# Minibinder design against a phage head-tail joining protein

The binder covered a mixed surface on a phage head-tail joining protein from Betaproteobacteria bacterium ADurb.Bin341: strands bearing both nonpolar and charged side chains, a largely hydrophobic stretch of loop and helix, and a basic patch near the N-terminus. Every structure and binding outcome here was predicted computationally, and none was measured.

Target sequence: MRAGRLNRRISIRKSTSSPDSYGGQIPTWSTFLNDAWAQVRPLSMREMWQADQVSSPIDTEFLLRYATGITPSMIVVYDGKEYNIHSVIDVGDKHTELRILASRRST

Starting minibinder, 78 residues: QHHNGRLSYRERERRYILQLFRIFYRYFRQRGASPAALQRLRRIFEAGLRALDALDGDDDDDYDDAFDEFREALNSGS

Backbone model:
């Protein structure tokens, strides 16, 4: 991984649940990783799937330095936008970099 | 110059592209994508791997450029 290509800032948030006044659970988002350097690349496949009416599970790749504990239950925040994490990949199990495959949360 | 240690940049990118293929192929097959769409997906990934394997040397910029061309093929479905 070339460090000079990590030219964007992202944050990663995790959810925790807390009870509401009716015995239900309310998610609360807190910062897991703040203001980390990352590379951001689109992975759109819109034209390939339009005839089948299947949306891609992934539209964005985030590349960052290795960190432990990032899970698909967390979200990425980038440029004021939120992304659902589909996969977190440590390529070759080298513990040097992570690739996060994600999709924009808006509808 | 010598590849005496960890995976080369080429081999890391190759493994990543293969892992992406497995993720996308399984996902779209489970969602009932047509055989024609799955064949198109395979062709795009195979072309990306061939382009990566055809590069001379170990210039990281060349590998990044090849990956960008592969991403463009994914975006257009070609």
């Amino acid at each position: 991984m070339r460090a000079g290509r990590l030219n964007r800032r992202i944050s990663i948030r995790k959810s925790t649940s807390s009870p509401d006044s009716y015995g239900g659970q309310i998610p609360t988002w807190s910062t897991f990783l703040n203001d980390a350097w990352a590379q951001v690349r689109p992975l759109s496949m819109r034209e390939m799937w339009q005839a089948d009416q299947v949306s891609s599970p992934i539209d964005t790749e985030f590349l960052l330095r290795y960190a432990t504990g990032i899970t698909p239950s967390m979200i990425v925040v980038y440029d004021g936008k939120e992304y659902n994490i589909h996969s977190v990949i440590d390529v070759g199990d080298k513990h040097t970099e992570l690739r996060i495959l994600a999709s924009r949360r808006s509808t | 110059q010598h590849h005496n240690g960890r995976l080369s940049y080429r081999e890391r990118e190759r493994r990543y592209i293969l892992q992406l293929f497995r993720i996308f192929y399984r996902y779209f097959r489970q969602r009932g994508a047509s055989p024609a769409a799955l064949q198109r997906l395979r062709r795009i990934f195979e072309a990306g791997l061939r382009a990566l394997d055809a590069l001379d040397g170990d210039d990281d910029d060349d590998y990044d450029d090849a990956f960008d061309e592969f991403r463009e093929a994914l975006n257009s479905g070609s």

Binder helix 1 crossed the target's strands at I89, V91 and L101, helix 2 lay against target M48 and W49, and helix 3 faced target R2, R5 and R41. Each mutant was made from the best design so far, called the reference, and compared with it. Substitutions always refer to the binder.

## 1. I23L/N75L

Binder I23 only grazed the target, while N75 shared a backbone hydrogen bond with target S44. The predicted effect of I23L/N75L on binding was detrimental, and the starting design remained the reference.

L23 reached target P57, I58 and H86, and L75 met L43, S44 and the R46 backbone. However, binder A33 and A37 left target W49, which may have outweighed those gains.

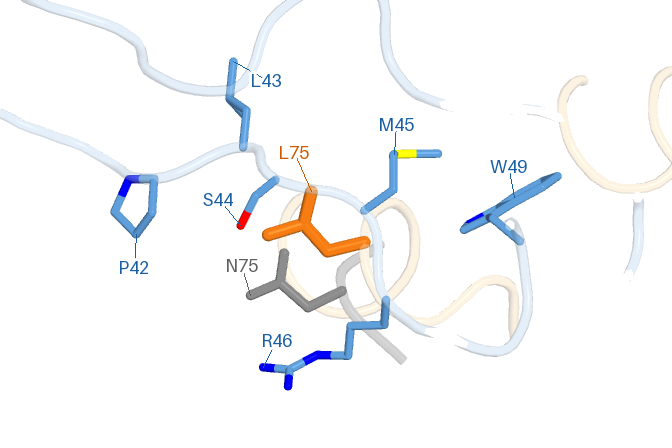
N75L beside target L43, S44 and R46, with the old side chain gray, the new one orange and target residues blue. Dashes in these pictures mark polar contacts in a single prediction; a bond that most other predictions lack is treated as absent in the text.

## 2. Y27I/F67E

Y27 in helix 1 rested on target P57, and F67 in helix 3 on target R41. The modelled grip of Y27I/F67E on the target tightened, and this mutant became the reference.

I27 touched target P57, I58 and H86, while E67 formed a salt bridge with target R41. Either a closer nonpolar fit or the charge pairing could have helped, but the two were not tested apart.

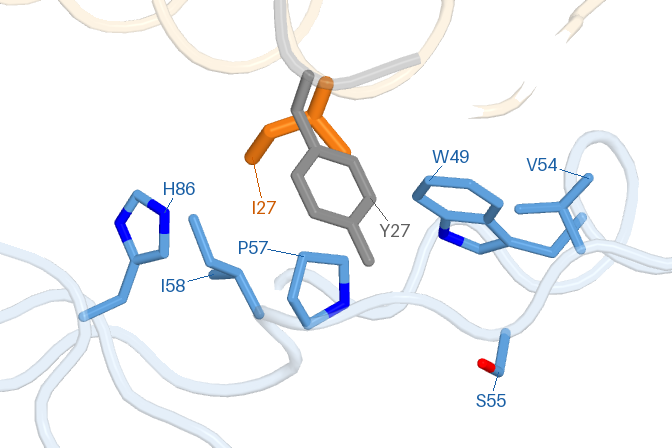
Y27I with target P57, I58 and H86.

## 3. L20Y/F24Q

In helix 1, L20 contacted target L101, and F24 sat among target L43, M45, W49 and I58. L20Y/F24Q sharply reduced predicted binding relative to the reference.

The mutant could not be placed reliably. Both substitutions brought polar groups to a hydrophobic surface, a plausible cause.

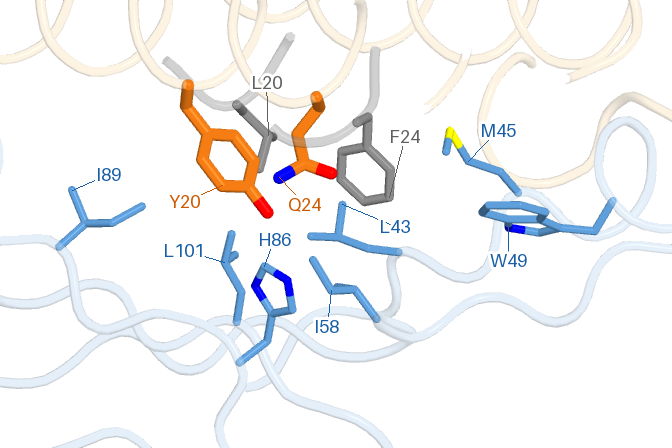
L20Y/F24Q laid onto the reference pose, near target M45, I58 and L101.

## 4. R12N/L74E

Binder R12 lay on target V91 and paired with E97, while binder L74 touched target M45. R12N/L74E was computed to be strongly unfavorable and was dropped.

The pose shifted. N12 contacted target V91 and K94 without the salt bridge, and E74 found no stable partner. Losing a charge pair or putting a carboxylate beside methionine could each have been costly.

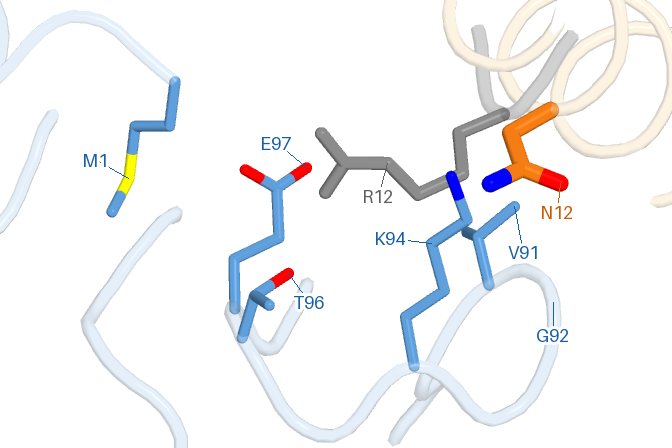
R12N with target V91, K94 and E97.

## 5. E13L/R31Q

Binder E13 bridged to target R99, close to the like-charged E97, and binder R31 hydrogen-bonded to target S55 and touched P57. With E13L/R31Q, predicted binding deteriorated greatly against the reference.

No dependable pose emerged. Removing charged contacts from both ends of helix 1 may have left it poorly anchored.

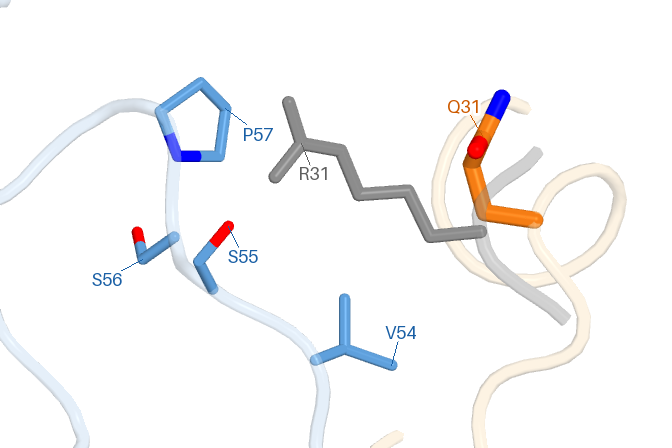
R31Q laid onto the reference pose, near target S55 and P57.

## 6. L41Y/D64Y

L41 in helix 2 touched target M48, and D64 in helix 3 formed salt bridges with target R2 and R5. The computed effect of L41Y/D64Y was severely detrimental, so neither substitution was kept.

Y41 contacted target M45 and M48, while Y64 merely leaned on target R2. A neutral ring cannot replace two salt bridges, which may explain the loss, although the added bulk at 41 could also have mattered.

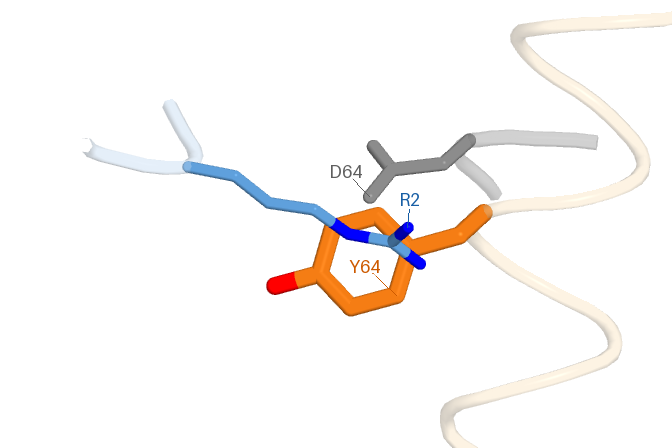
D64Y beside target R2, with the old binder laid onto the new pose.

## 7. F28L/R71G/N75E

Binder F28 touched target M45, M48 and W49. R71 lay against target R41 and L43 and paired with E61, and N75 hydrogen-bonded to the target backbone at P42 and S44. The predicted grip of F28L/R71G/N75E loosened drastically, leaving the reference unchanged.

L28 kept only target W49, and neither G71 nor E75 held a lasting contact. Thinner packing probably contributed, and glycine may also have weakened helix 3.

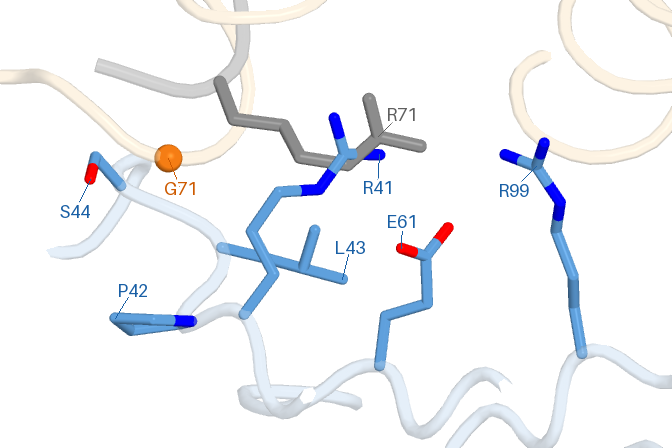
R71G with target R41, L43 and E61.

## 8. R40Y

R40 in helix 2 rested on target M48. R40Y reduced predicted binding relative to the reference and was set aside.

Y40 still touched target M48, and no contact was lost elsewhere. The contacts did not explain this result.

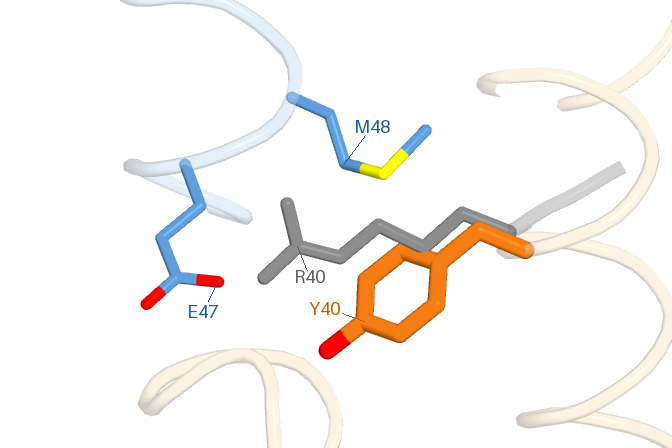
R40Y with target E47 and M48.

## 9. D60Q

D60 in helix 3 lay against target R2. D60Q had essentially no computed effect on binding, and the reference kept its aspartate.

Q60 only brushed target M1 and R2. D60 made no salt bridge in this reference, which may be why its charge was dispensable.

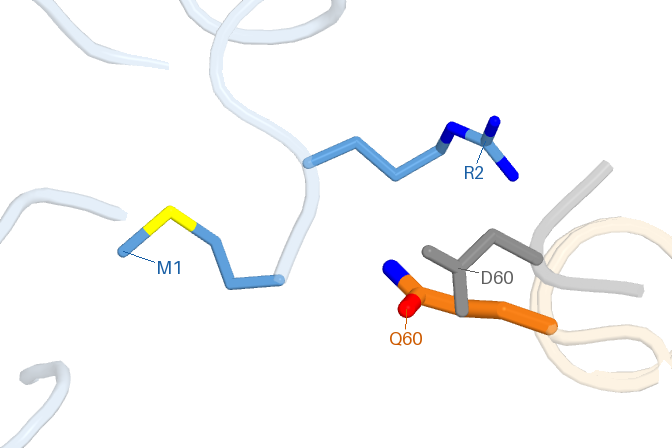
D60Q with target M1 and R2.

## 10. Y16R

Y16 in helix 1 hydrogen-bonded to target E61 and nestled against I89, V91 and R99. With Y16R, predicted binding fell far below that of the reference.

This single substitution left the binder without a reliable pose. Tyrosine likely suited the site by offering both a ring for packing and a hydroxyl for target E61. Arginine lacks the ring and would bring positive charge near target R99.

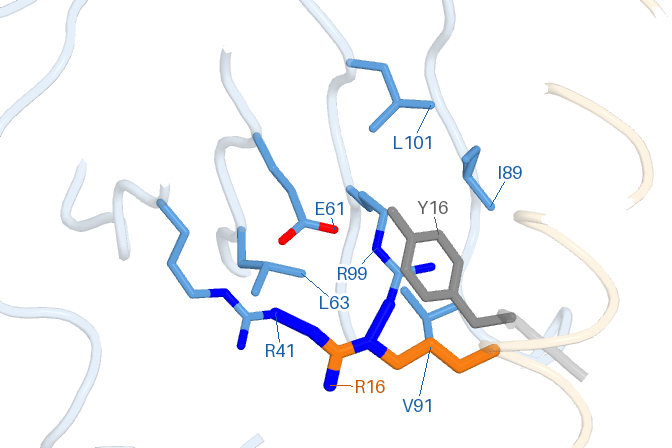
Y16R with target E61, I89, V91 and R99.

## 11. I23S/R40G/N75L

Binder I23 touched target L101, R40 touched target M48, and N75 engaged target P42, L43 and S44. The modelled effect of I23S/R40G/N75L was highly detrimental, and the reference stood.

The placement was too uncertain to assign contacts. Serine and glycine removed packing surface and both favor helices less, but no one substitution could be blamed.

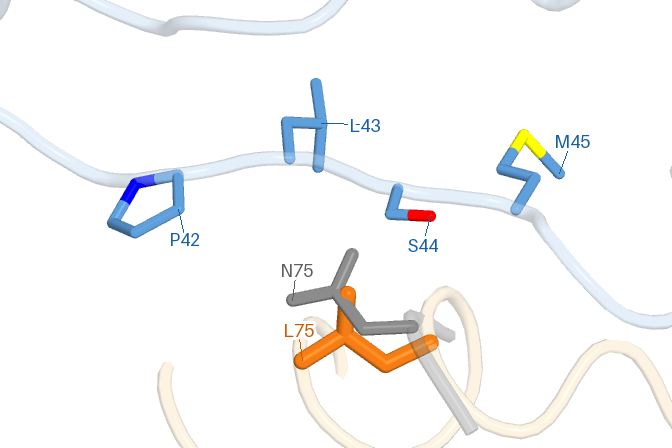
N75L with target P42, L43 and S44.

## 12. Y9F/R31L/N75D

Binder Y9 skimmed target M1, R31 held target S55 and P57, and N75 bonded to the target backbone at P42 and S44. The expected grip of Y9F/R31L/N75D loosened, and it was not carried forward.

F9 met target R2, L31 moved to target W49 and V54, and D75 hydrogen-bonded to target S44. The new packing may not have repaid the lost bonds to target S55 and P42.

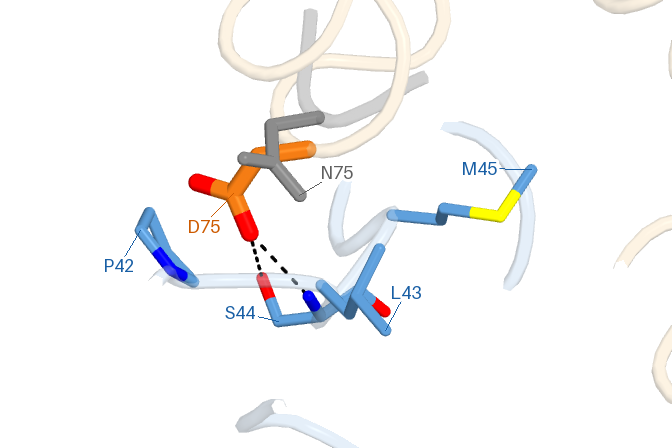
N75D with target P42, L43, S44 and M45.

## 13. R15N/R31F/D61W

Binder R15 scarcely reached target G92, R31 hydrogen-bonded to target S55, and D61 paired with target R2. R15N/R31F/D61W greatly reduced computed binding relative to the reference.

No trustworthy pose was found. Two charged contact residues had become bulky aromatics, which may have fitted their polar partners poorly.

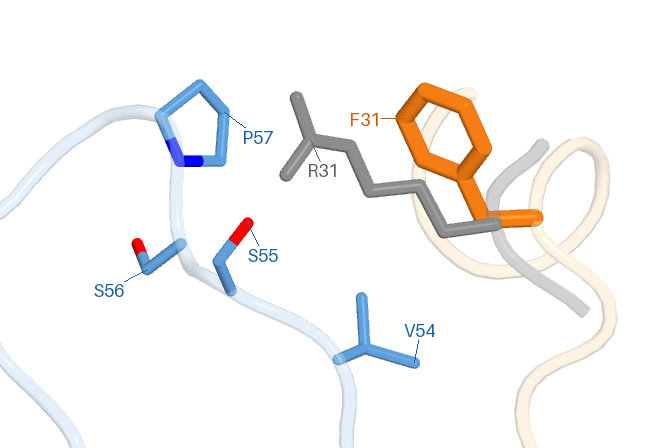
R31F laid onto the reference pose, near target V54, S55 and P57.

## 14. R12H/Q19M/R31I

Along helix 1, R12 engaged target V91 and E97, Q19 touched target I89, and R31 held target S55 and P57. R12H/Q19M/R31I was predicted to be very unfavorable and was discarded.

The binder's position could not be established. As in mutant 4, losing the arginine that paired with target E97 was one possible cause among several.

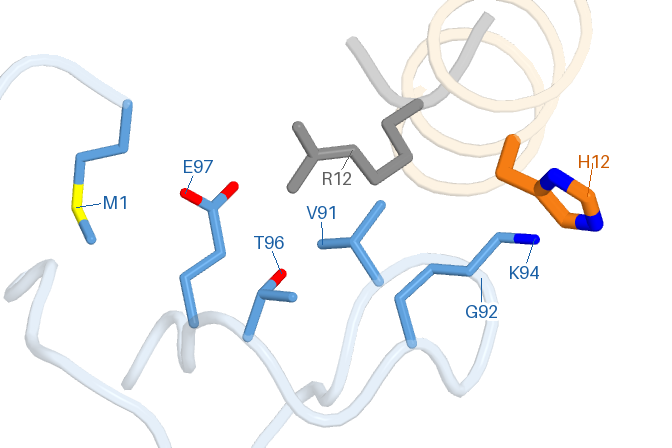
R12H laid onto the reference pose, near target V91, K94 and E97.

## 15. R71H

R71 in helix 3 formed a salt bridge with target E61 but sat close to the target's positive R41 and R99. With R71H, predicted binding improved, and this mutant became the reference.

H71 lay against target R41 and E61 and hydrogen-bonded to the latter. A mostly neutral histidine probably eased the repulsion while preserving a polar link, which the glycine in mutant 7 could not have supplied.

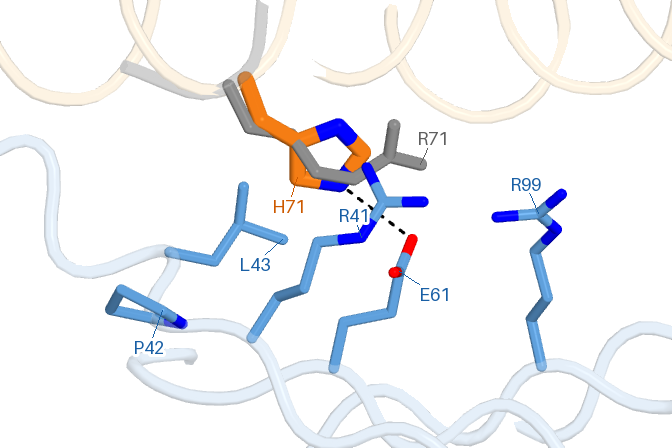
R71H with target R41, E61 and R99.

## 16. R31Q

Binder R31 now touched target V54 and P57 and bonded to the S55 backbone. The predicted effect of R31Q on binding was neutral, and the reference retained R31.

Q31 kept only target V54, so the arginine's other contacts appeared dispensable here. That pointed toward E13L as the main liability in mutant 5, although the reference had changed in between.

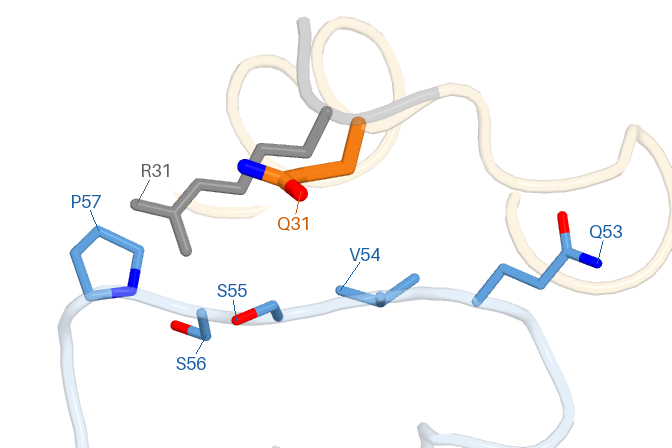
R31Q with target V54, S55 and P57.

## 17. S34K/E67Q/N75M

S34, in a binder loop, hydrogen-bonded to target D52. E67 bridged to target R5, R41 and R99 but lay near the like-charged E61, and N75 bonded to the target backbone at P42, S44 and M45. The modelled grip of S34K/E67Q/N75M tightened, making it the reference.

K34 had no persistent contact and Q67 only grazed target R41. M75 spread over target P42, L43, S44 and R46, with a backbone hydrogen bond to R46. That packing may have offset the lost polar contacts, but leucine made similar contacts in the weaker-ranked mutant 1, and none of the three substitutions was isolated.

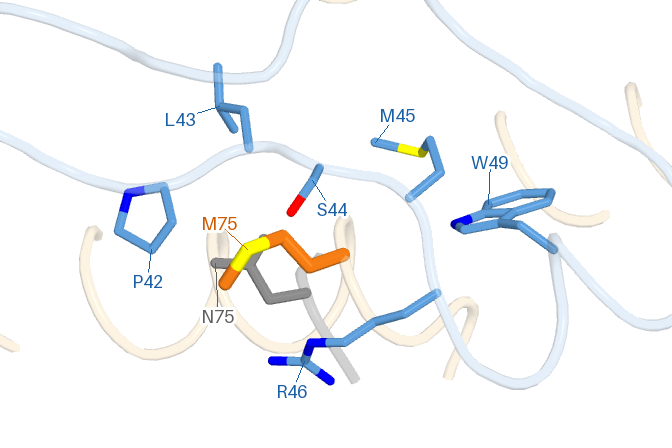
N75M with target P42, L43, S44 and R46.

## The final design

Mutant 17 was the best design overall, differing from the start by Y27I/S34K/F67Q/R71H/N75M. Its predicted binding was far better than the starting design's, and its interface was modelled with confidence.

Final sequence: QHHNGRLSYRERERRYILQLFRIFYRIFRQRGAKPAALQRLRRIFEAGLRALDALDGDDDDDYDDAQDEFHEALMSGS

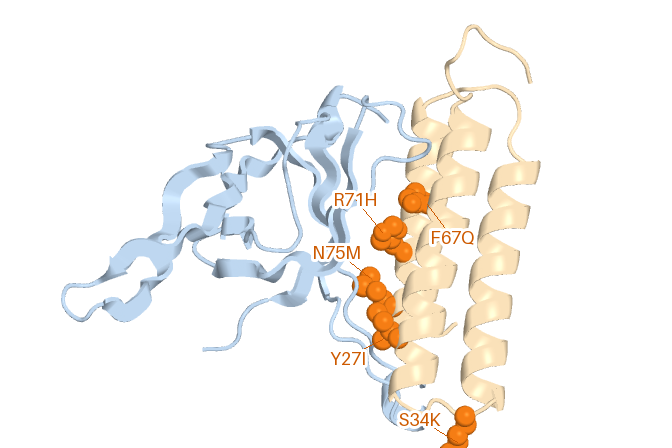
The final complex, with the target pale blue, the binder pale orange and side chains that differ from the start as orange spheres.

## What this target wants from a binder

On the target's strands, the predictions favored tyrosine at binder position 16, reaching target E61 while covering I89 and V91. They also favored nonpolar side chains at binder positions 20, 23, 24, 27, 28 and 74, facing target L101, I58, M45 and W49, though that evidence came from combined substitutions.

Around this core, the favored designs kept complementary charges: binder E13 against target R99, and binder D61, D64 and D68 against target R2, R5 and R41. At position 71, between target arginines, histidine was preferred to arginine. The best design also kept arginines at 12 and 40 and laid M75 along the target's 42–46 stretch. Binder positions 31 and 60 each tolerated glutamine.

The predictions argued directly against arginine at 16 and tyrosine at 40. More tentatively, they disfavored polar groups in the hydrophobic core, glycine at helical contact positions, and aromatics in place of salt-bridging aspartates.